Point mutants of a nanobody designed against a predicted Bacteroidales transcriptional regulator

The target was a predicted transcriptional regulator from Bacteroidales: MKKLTDKELQIMEVLWENGSLSTRDIIQHLPDTTSHFNTIATYIRRLEQHGMIKHQELSPRFYTYQAAVSREQYVSYINKESITRFFDGSYMDFISRLVKHHEVSVDELKELIRMVEEE

The starting nanobody, numbered sequentially like the target, was: QLQLVESGGGLVQAGGSMRLSCAASGSIVGYVMGWHRQAPGKQRELVAAIAGTDTYYDDSVKGRFTISRDNTKNTVYLQMNSLKVEDTAVYYCARWVFPGGKPDYWGQGTQVTVSS

Structure prediction before any mutation:
Amino acid sequence: MKKLTDKELQIMEVLWENGSLSTRDIIQHLPDTTSHFNTIATYIRRLEQHGMIKHQELSPRFYTYQAAVSREQYVSYINKESITRFFDGSYMDFISRLVKHHEVSVDELKELIRMVEEE
Amino acid sequence: QLQLVESGGGLVQAGGSMRLSCAASGSIVGYVMGWHRQAPGKQRELVAAIAGTDTYYDDSVKGRFTISRDNTKNTVYLQMNSLKVEDTAVYYCARWVFPGGKPDYWGQGTQVTVSS
Repeated sequence: MKKLTDKELQIMEVLWENGSLSTRDIIQHLPDTTSHFNTIATYIRRLEQHGMIKHQELSPRFYTYQAAVSREQYVSYINKESITRFFDGSYMDFISRLVKHHEVSVDELKELIRMVEEE
Repeated sequence: QLQLVESGGGLVQAGGSMRLSCAASGSIVGYVMGWHRQAPGKQRELVAAIAGTDTYYDDSVKGRFTISRDNTKNTVYLQMNSLKVEDTAVYYCARWVFPGGKPDYWGQGTQVTVSS
């Protein structure tokens, strides 16, 4: 799995929200409609080549696409990739930095520990 | 299991109109839905499909048939106008799932008979 470009992520978000769509419907859901059809079709082909989406041929003239990777799976990949790249795979180092730089309070950590222990 | 129940079929004179309905027991949102038909002695053939707002029609029915859906009622429709004797068939509602190119759920069918 690879980190998606902004346009690729926009296409994935459309599919995650709407299920199976044709290329025309994908384009209609994108926030910027000034992109050429051929440009969006190229992004769709690349997403399929990388295993992010798959097509379904209902007829020789009617294709639909849907996500092959869930939003949750992609988010999990991105989180893991960031921790691997910037924290040598240490979630403890990542959390420690959040606390030391006051991005997460000690009280918030105590609450999280309490929630886990009550499970 | 998803159930699909067709209704609205019957006998109609050539040139007439008929609307078929397909009630689904569960959500149809995000799925490709469609209609197939099977005439006596022939193979089942795709007539129309809908994905999102985009639609497909077989050349034999283009301009005469319209597929639509109501997601709040989990229902798919086929409006059939300018009916021909050649449209006589059992009509089946179907839902596709990823992947495969073939529907995974079928209704039991509704007979449409067009008399001359």

All structures and binding effects described here, however plausible, were computed rather than measured.

F98Q, in CDR3 of the binder, greatly increased predicted affinity. F98 had rested against target K54 and Q66, whereas Q98 made a backbone hydrogen bond to target Q56. Binder P99 took over the K54 and Q66 contacts, and binder V97 gained a backbone hydrogen bond to Q66, suggesting that the loop fitted this polar surface better without the ring. This mutant became the parent, the design on which further mutations were made and judged.

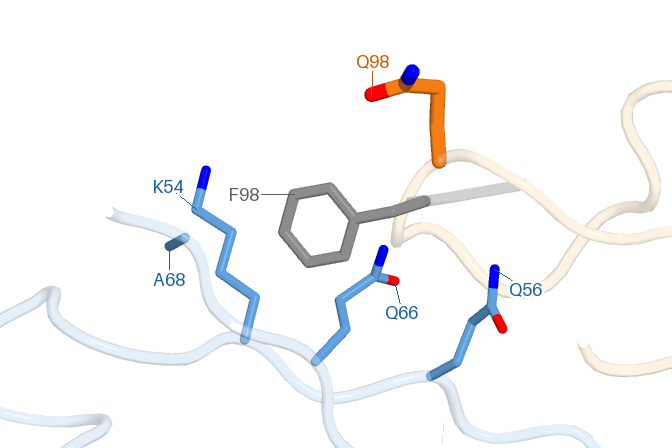
F98Q with target K54, Q56 and Q66 (old side chain gray, new orange, target blue). Here and below, any dashes link polar atoms that lie close in one sampled model; a bond that most other predictions lack is treated as absent in the text.

T55I, in CDR2, was far inferior to the parent by the score. Both threonine and isoleucine only grazed target F62, so the contacts did not explain the loss.

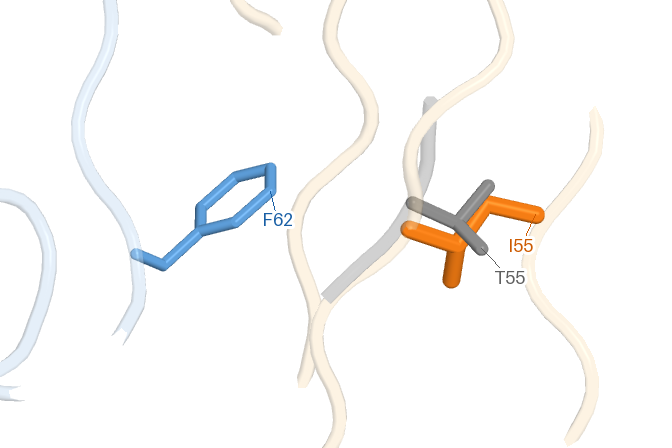
T55I beside target F62.

G30N, in CDR1, was expected to hurt binding. Asparagine kept the backbone-to-backbone hydrogen bond with target S20 and added contacts with target N18 and G19. The cost may have been conformational, since glycine readily adopts backbone angles that strain other residues.

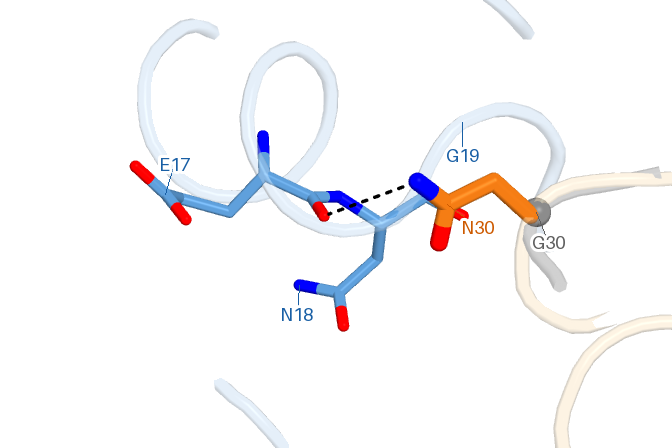
G30N with target E17, N18 and G19.

G101D, in CDR3, left predicted affinity about the same, and the parent was retained. Glycine had lightly brushed target Q56 and E57. Aspartate hydrogen-bonded to the E57 backbone, and binder G100 gained a main-chain bond with target H55, but repulsion from the negative E57 side chain may have cancelled these gains.

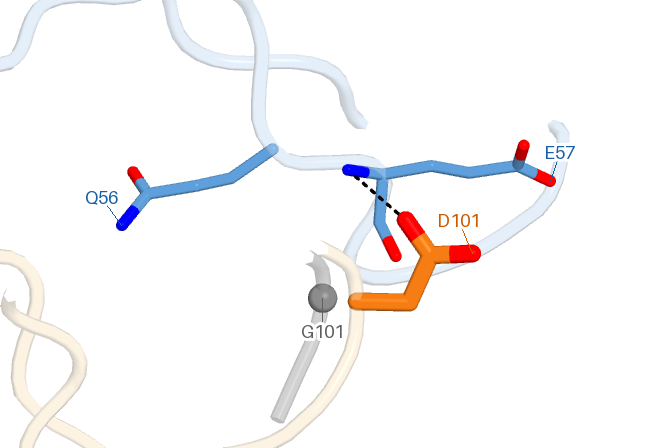
G101D with target Q56 and E57.

The CDR2 mutant D54S scored about level with the parent and was not kept. Serine gave up the salt bridge to target R24 but hydrogen-bonded to target S22, R24 and D25 and still touched target F62, which binder A49 now also reached. A small, neutral hydrogen-bonding group could apparently stand in for the charge.

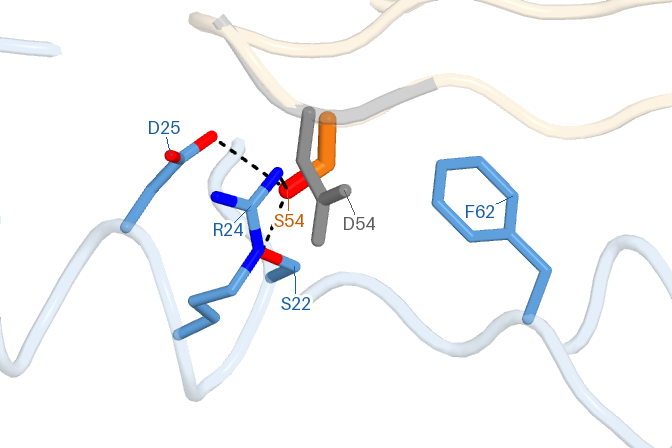
D54S among target S22, R24, D25 and F62.

With V97Y, in CDR3, predicted affinity decreased. The valine backbone had hydrogen-bonded to target Q66, whereas tyrosine made only marginal contact with that residue. The larger side chain may have shifted the loop out of bonding position.

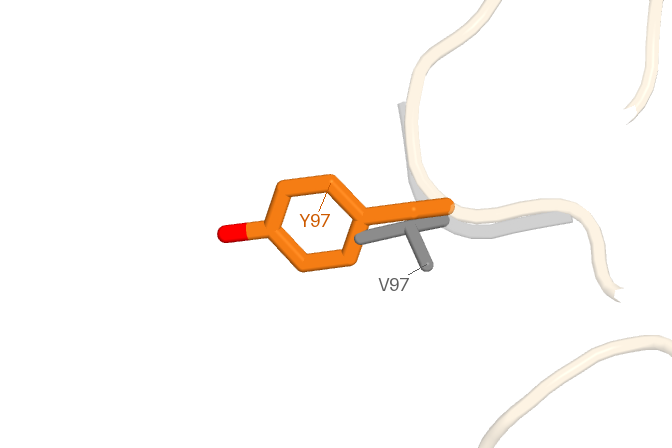
V97Y, with no target residue near enough to be drawn.

V32P, in CDR1, was superior by the score and became the parent. Valine had lain against target L58 and T64, while proline lay against target S20 and L58. Binder L46 lost its L58 contact, but binder A49 met target F62, and binder V97 and G100 gained backbone hydrogen bonds to target Q56 and H55, respectively. Proline restricts the backbone and may have favored a seating that suited the neighboring loops.

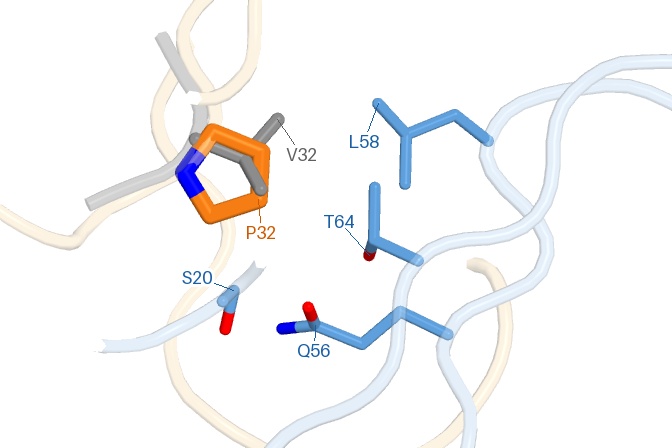
V32P with target S20, Q56, L58 and T64.

A49L, in CDR2, sharply decreased predicted affinity. Leucine reached target L58 in addition to target F62, which alanine already touched. However, the backbone hydrogen bonds from binder V97 to target Q56 and from binder G100 to target H55 and E57 disappeared, as though the extra bulk had pried CDR3 from the target strand.

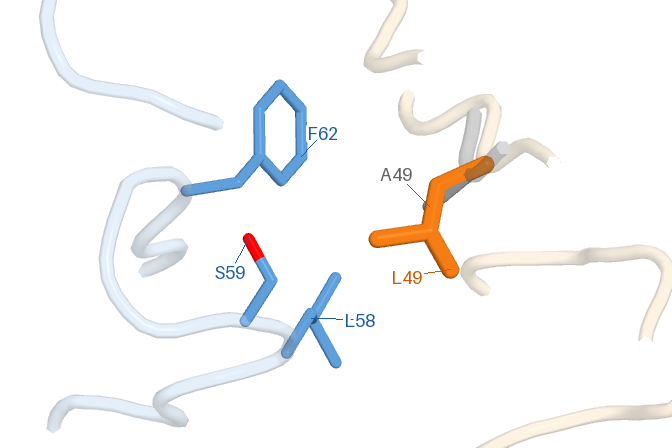
A49L with target L58, S59 and F62.

G52D, in CDR2, was expected to help binding and was carried forward. Glycine had scarcely reached target S20, L21 and D25. Aspartate packed against L21 and D25, made a backbone hydrogen bond to D25 and hydrogen-bonded to target H29, while binder P32 gained contact with target T64. These additions apparently outweighed the nearby negative charge of D25 and the loss of the salt bridge between binder D54 and target R24.

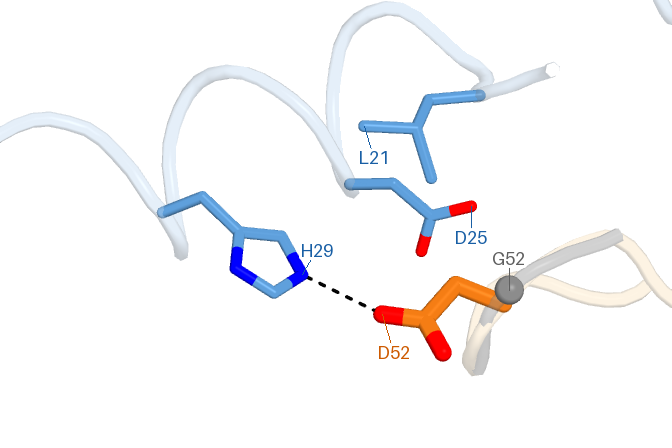
G52D with target L21, D25 and H29.

D52Y made little difference to the score, so aspartate stayed. Tyrosine kept the packing against target L21 and D25 and the backbone bond to D25, and it leaned on target H29 instead of hydrogen-bonding to it. Relief of the charge repulsion may have balanced the lost bond.

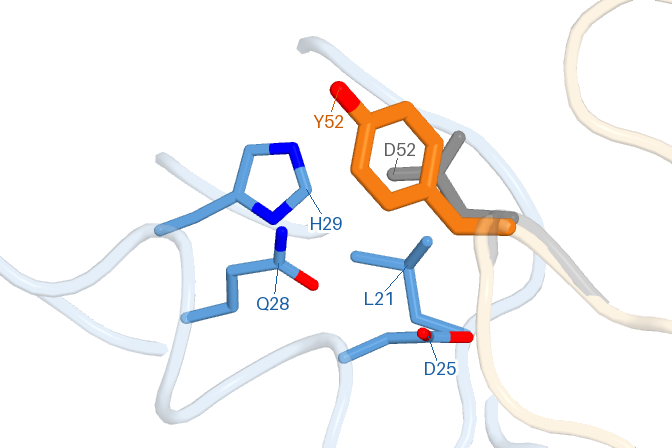
D52Y with target L21, D25, Q28 and H29.

T55I, repeated on the parent that now carried P32 and D52, left predicted affinity essentially unchanged and was not adopted. Again, both residues only skimmed target F62. The earlier penalty therefore seemed to depend on the surrounding sequence, for reasons the contacts did not reveal.

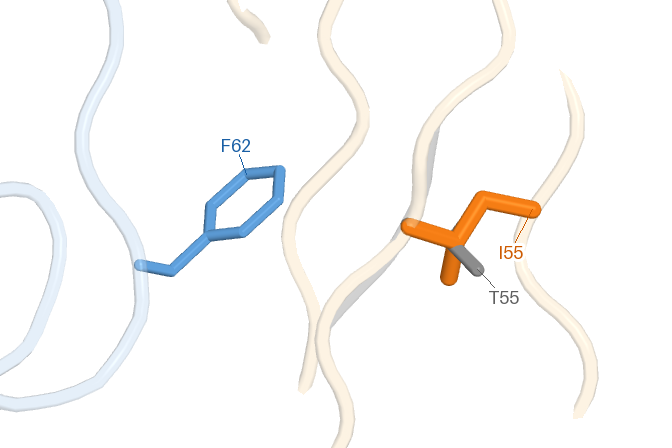
T55I in the later parent, beside target F62.

G100H, in CDR3, was expected neither to help nor to hurt, and glycine was kept. Histidine lost the main-chain hydrogen bonds to target H55 and E57 and only brushed target Q56. Binder V97 also lost its bond to Q56, but binder W96 packed against that residue and binder G101 made a backbone bond to it, possibly in compensation.

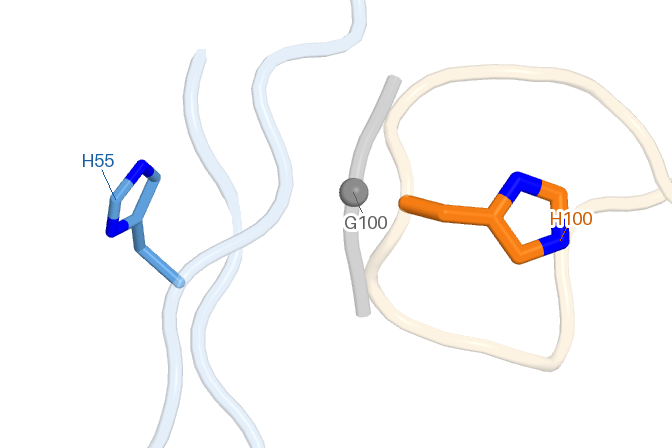
G100H beside target H55.

Y56H, in CDR2, was comparable to the parent by the score and was set aside. Tyrosine had covered target S59 and F62. Histidine hydrogen-bonded to S59 and lay against target R61 and F62, while binder A49 picked up target L58. The smaller, polar ring appeared to be an adequate substitute.

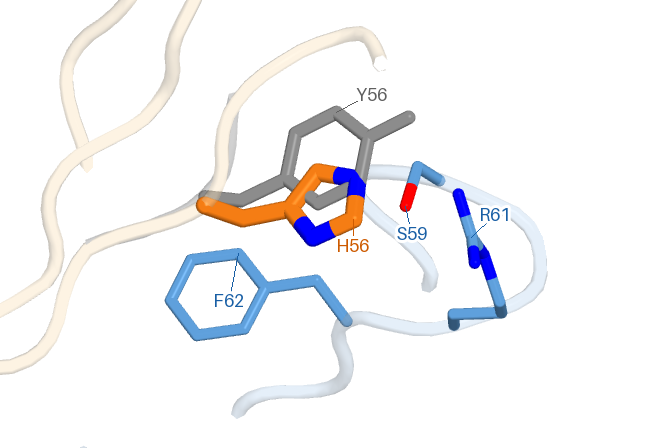
Y56H with target S59, R61 and F62.

Predicted affinity decreased with D54K. Lysine still touched target S22 and F62, but it lacked the hydrogen bond from aspartate to S22 and placed a positive charge near target R24. Binder D52 and T53 also lost hydrogen bonds to target D25 and Q28, respectively, and binder P32 lost its contact with target T64, suggesting a disturbance beyond the mutated position.

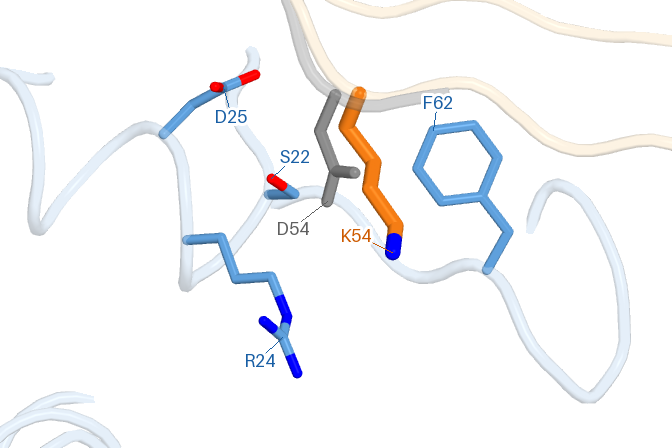
D54K among target S22, R24, D25 and F62.

A51S, in CDR2, had no appreciable effect on predicted affinity and was not retained. Alanine sat in faint contact with target S20, S22, D25, F62 and T64. Serine formed a hydrogen bond to D25, which perhaps only repaid the cost of removing water from its hydroxyl group.

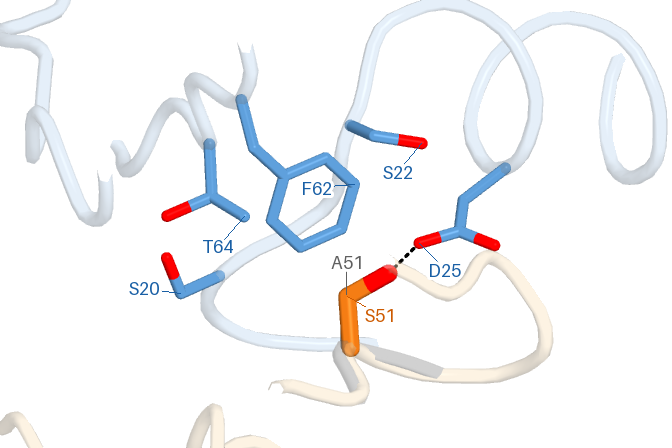
A51S with target S20, S22, D25, F62 and T64.

The Y56F mutant roughly matched the parent's score and did not replace it. Phenylalanine preserved the packing against target S59 and F62 and added target R61, implying that the tyrosine hydroxyl was dispensable.

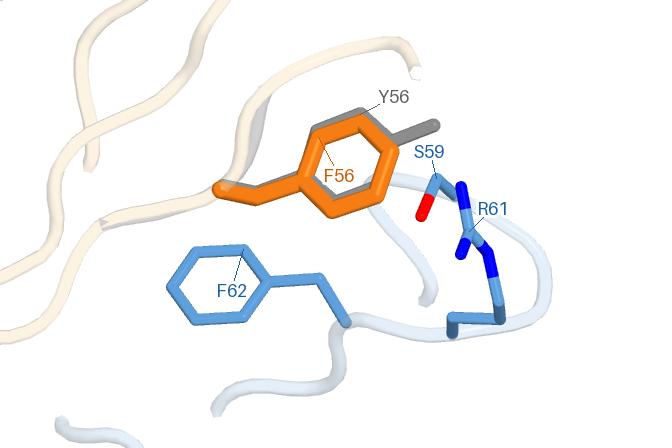
Y56F with target S59, R61 and F62.

D54L was expected to hurt binding severely. Leucine kept the contact with target F62 and the backbone bond to target D25 but no longer engaged target S22 or R24, and binder D52 lost its backbone bond to D25. Because uncharged leucine fared worse than lysine, repulsion alone could not explain this position. The hydrogen bond to S22, made only by aspartate and serine, was the likelier requirement.

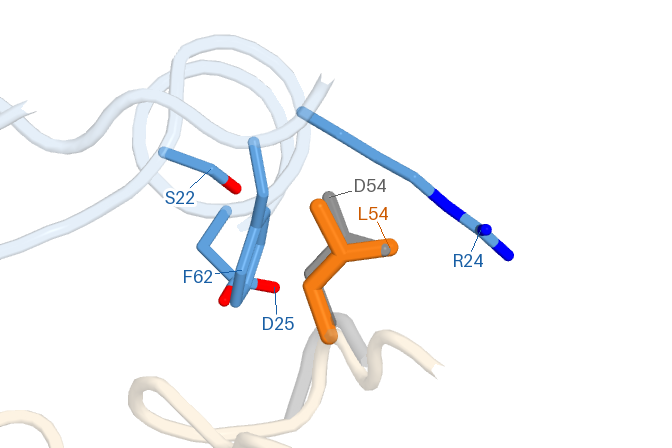
D54L among target S22, R24, D25 and F62.

A51H was far inferior by the score. The mutant could not be placed reliably on the target, so its contacts were unknown. A site bordered by several target residues may have had room for alanine or serine but not for an imidazole ring.

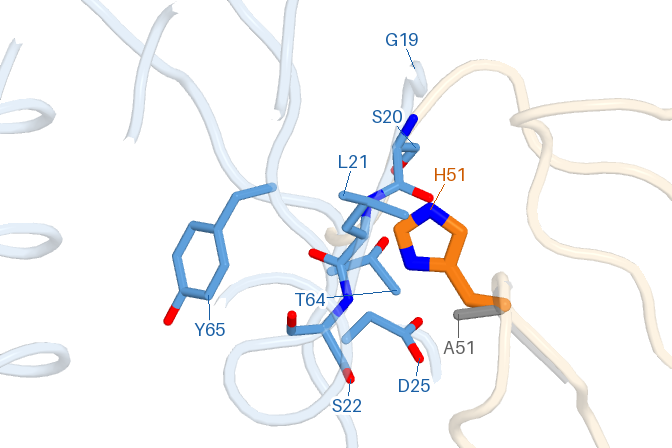
A51H laid onto the parent's pose, with target residues including S20, L21, S22, D25 and T64.

The best design carried F98Q, V32P and G52D, had a confidently modelled interface and far exceeded the starting nanobody in predicted affinity: QLQLVESGGGLVQAGGSMRLSCAASGSIVGYPMGWHRQAPGKQRELVAAIADTDTYYDDSVKGRFTISRDNTKNTVYLQMNSLKVEDTAVYYCARWVQPGGKPDYWGQGTQVTVSS

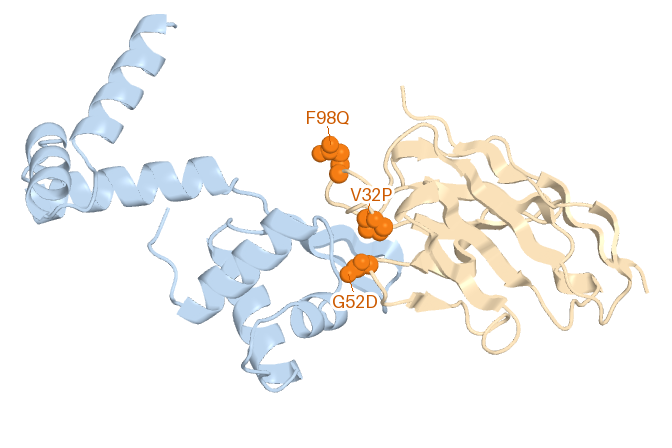
The final complex, with the target pale blue, the binder pale orange and the side chains that differ from the start as orange spheres.

Overall, the predictions favored a binder whose CDR3 backbone, at positions 97, 98 and 100, hydrogen-bonded to the target strands at H55, Q56, E57 and Q66, with binder W96 and P99 packing alongside. Glutamine suited binder position 98 better than phenylalanine, and valine suited 97 better than tyrosine. In CDR1, the preferred residues were glycine at 30 and proline at 32, both against target S20.

In CDR2, the predictions favored a side chain at 52 able to reach target L21, D25 and H29, whether aspartate or tyrosine, and a short hydrogen-bonding residue at 54 facing target S22. Each ring tested at binder position 56 served about equally against target F62. The predictions argued against bulk at binder positions 49 and 51 and against lysine or leucine at 54, while isoleucine at 55 was neutral at best. Added contacts alone did not ensure higher predicted affinity, particularly when they came at the expense of backbone hydrogen bonds.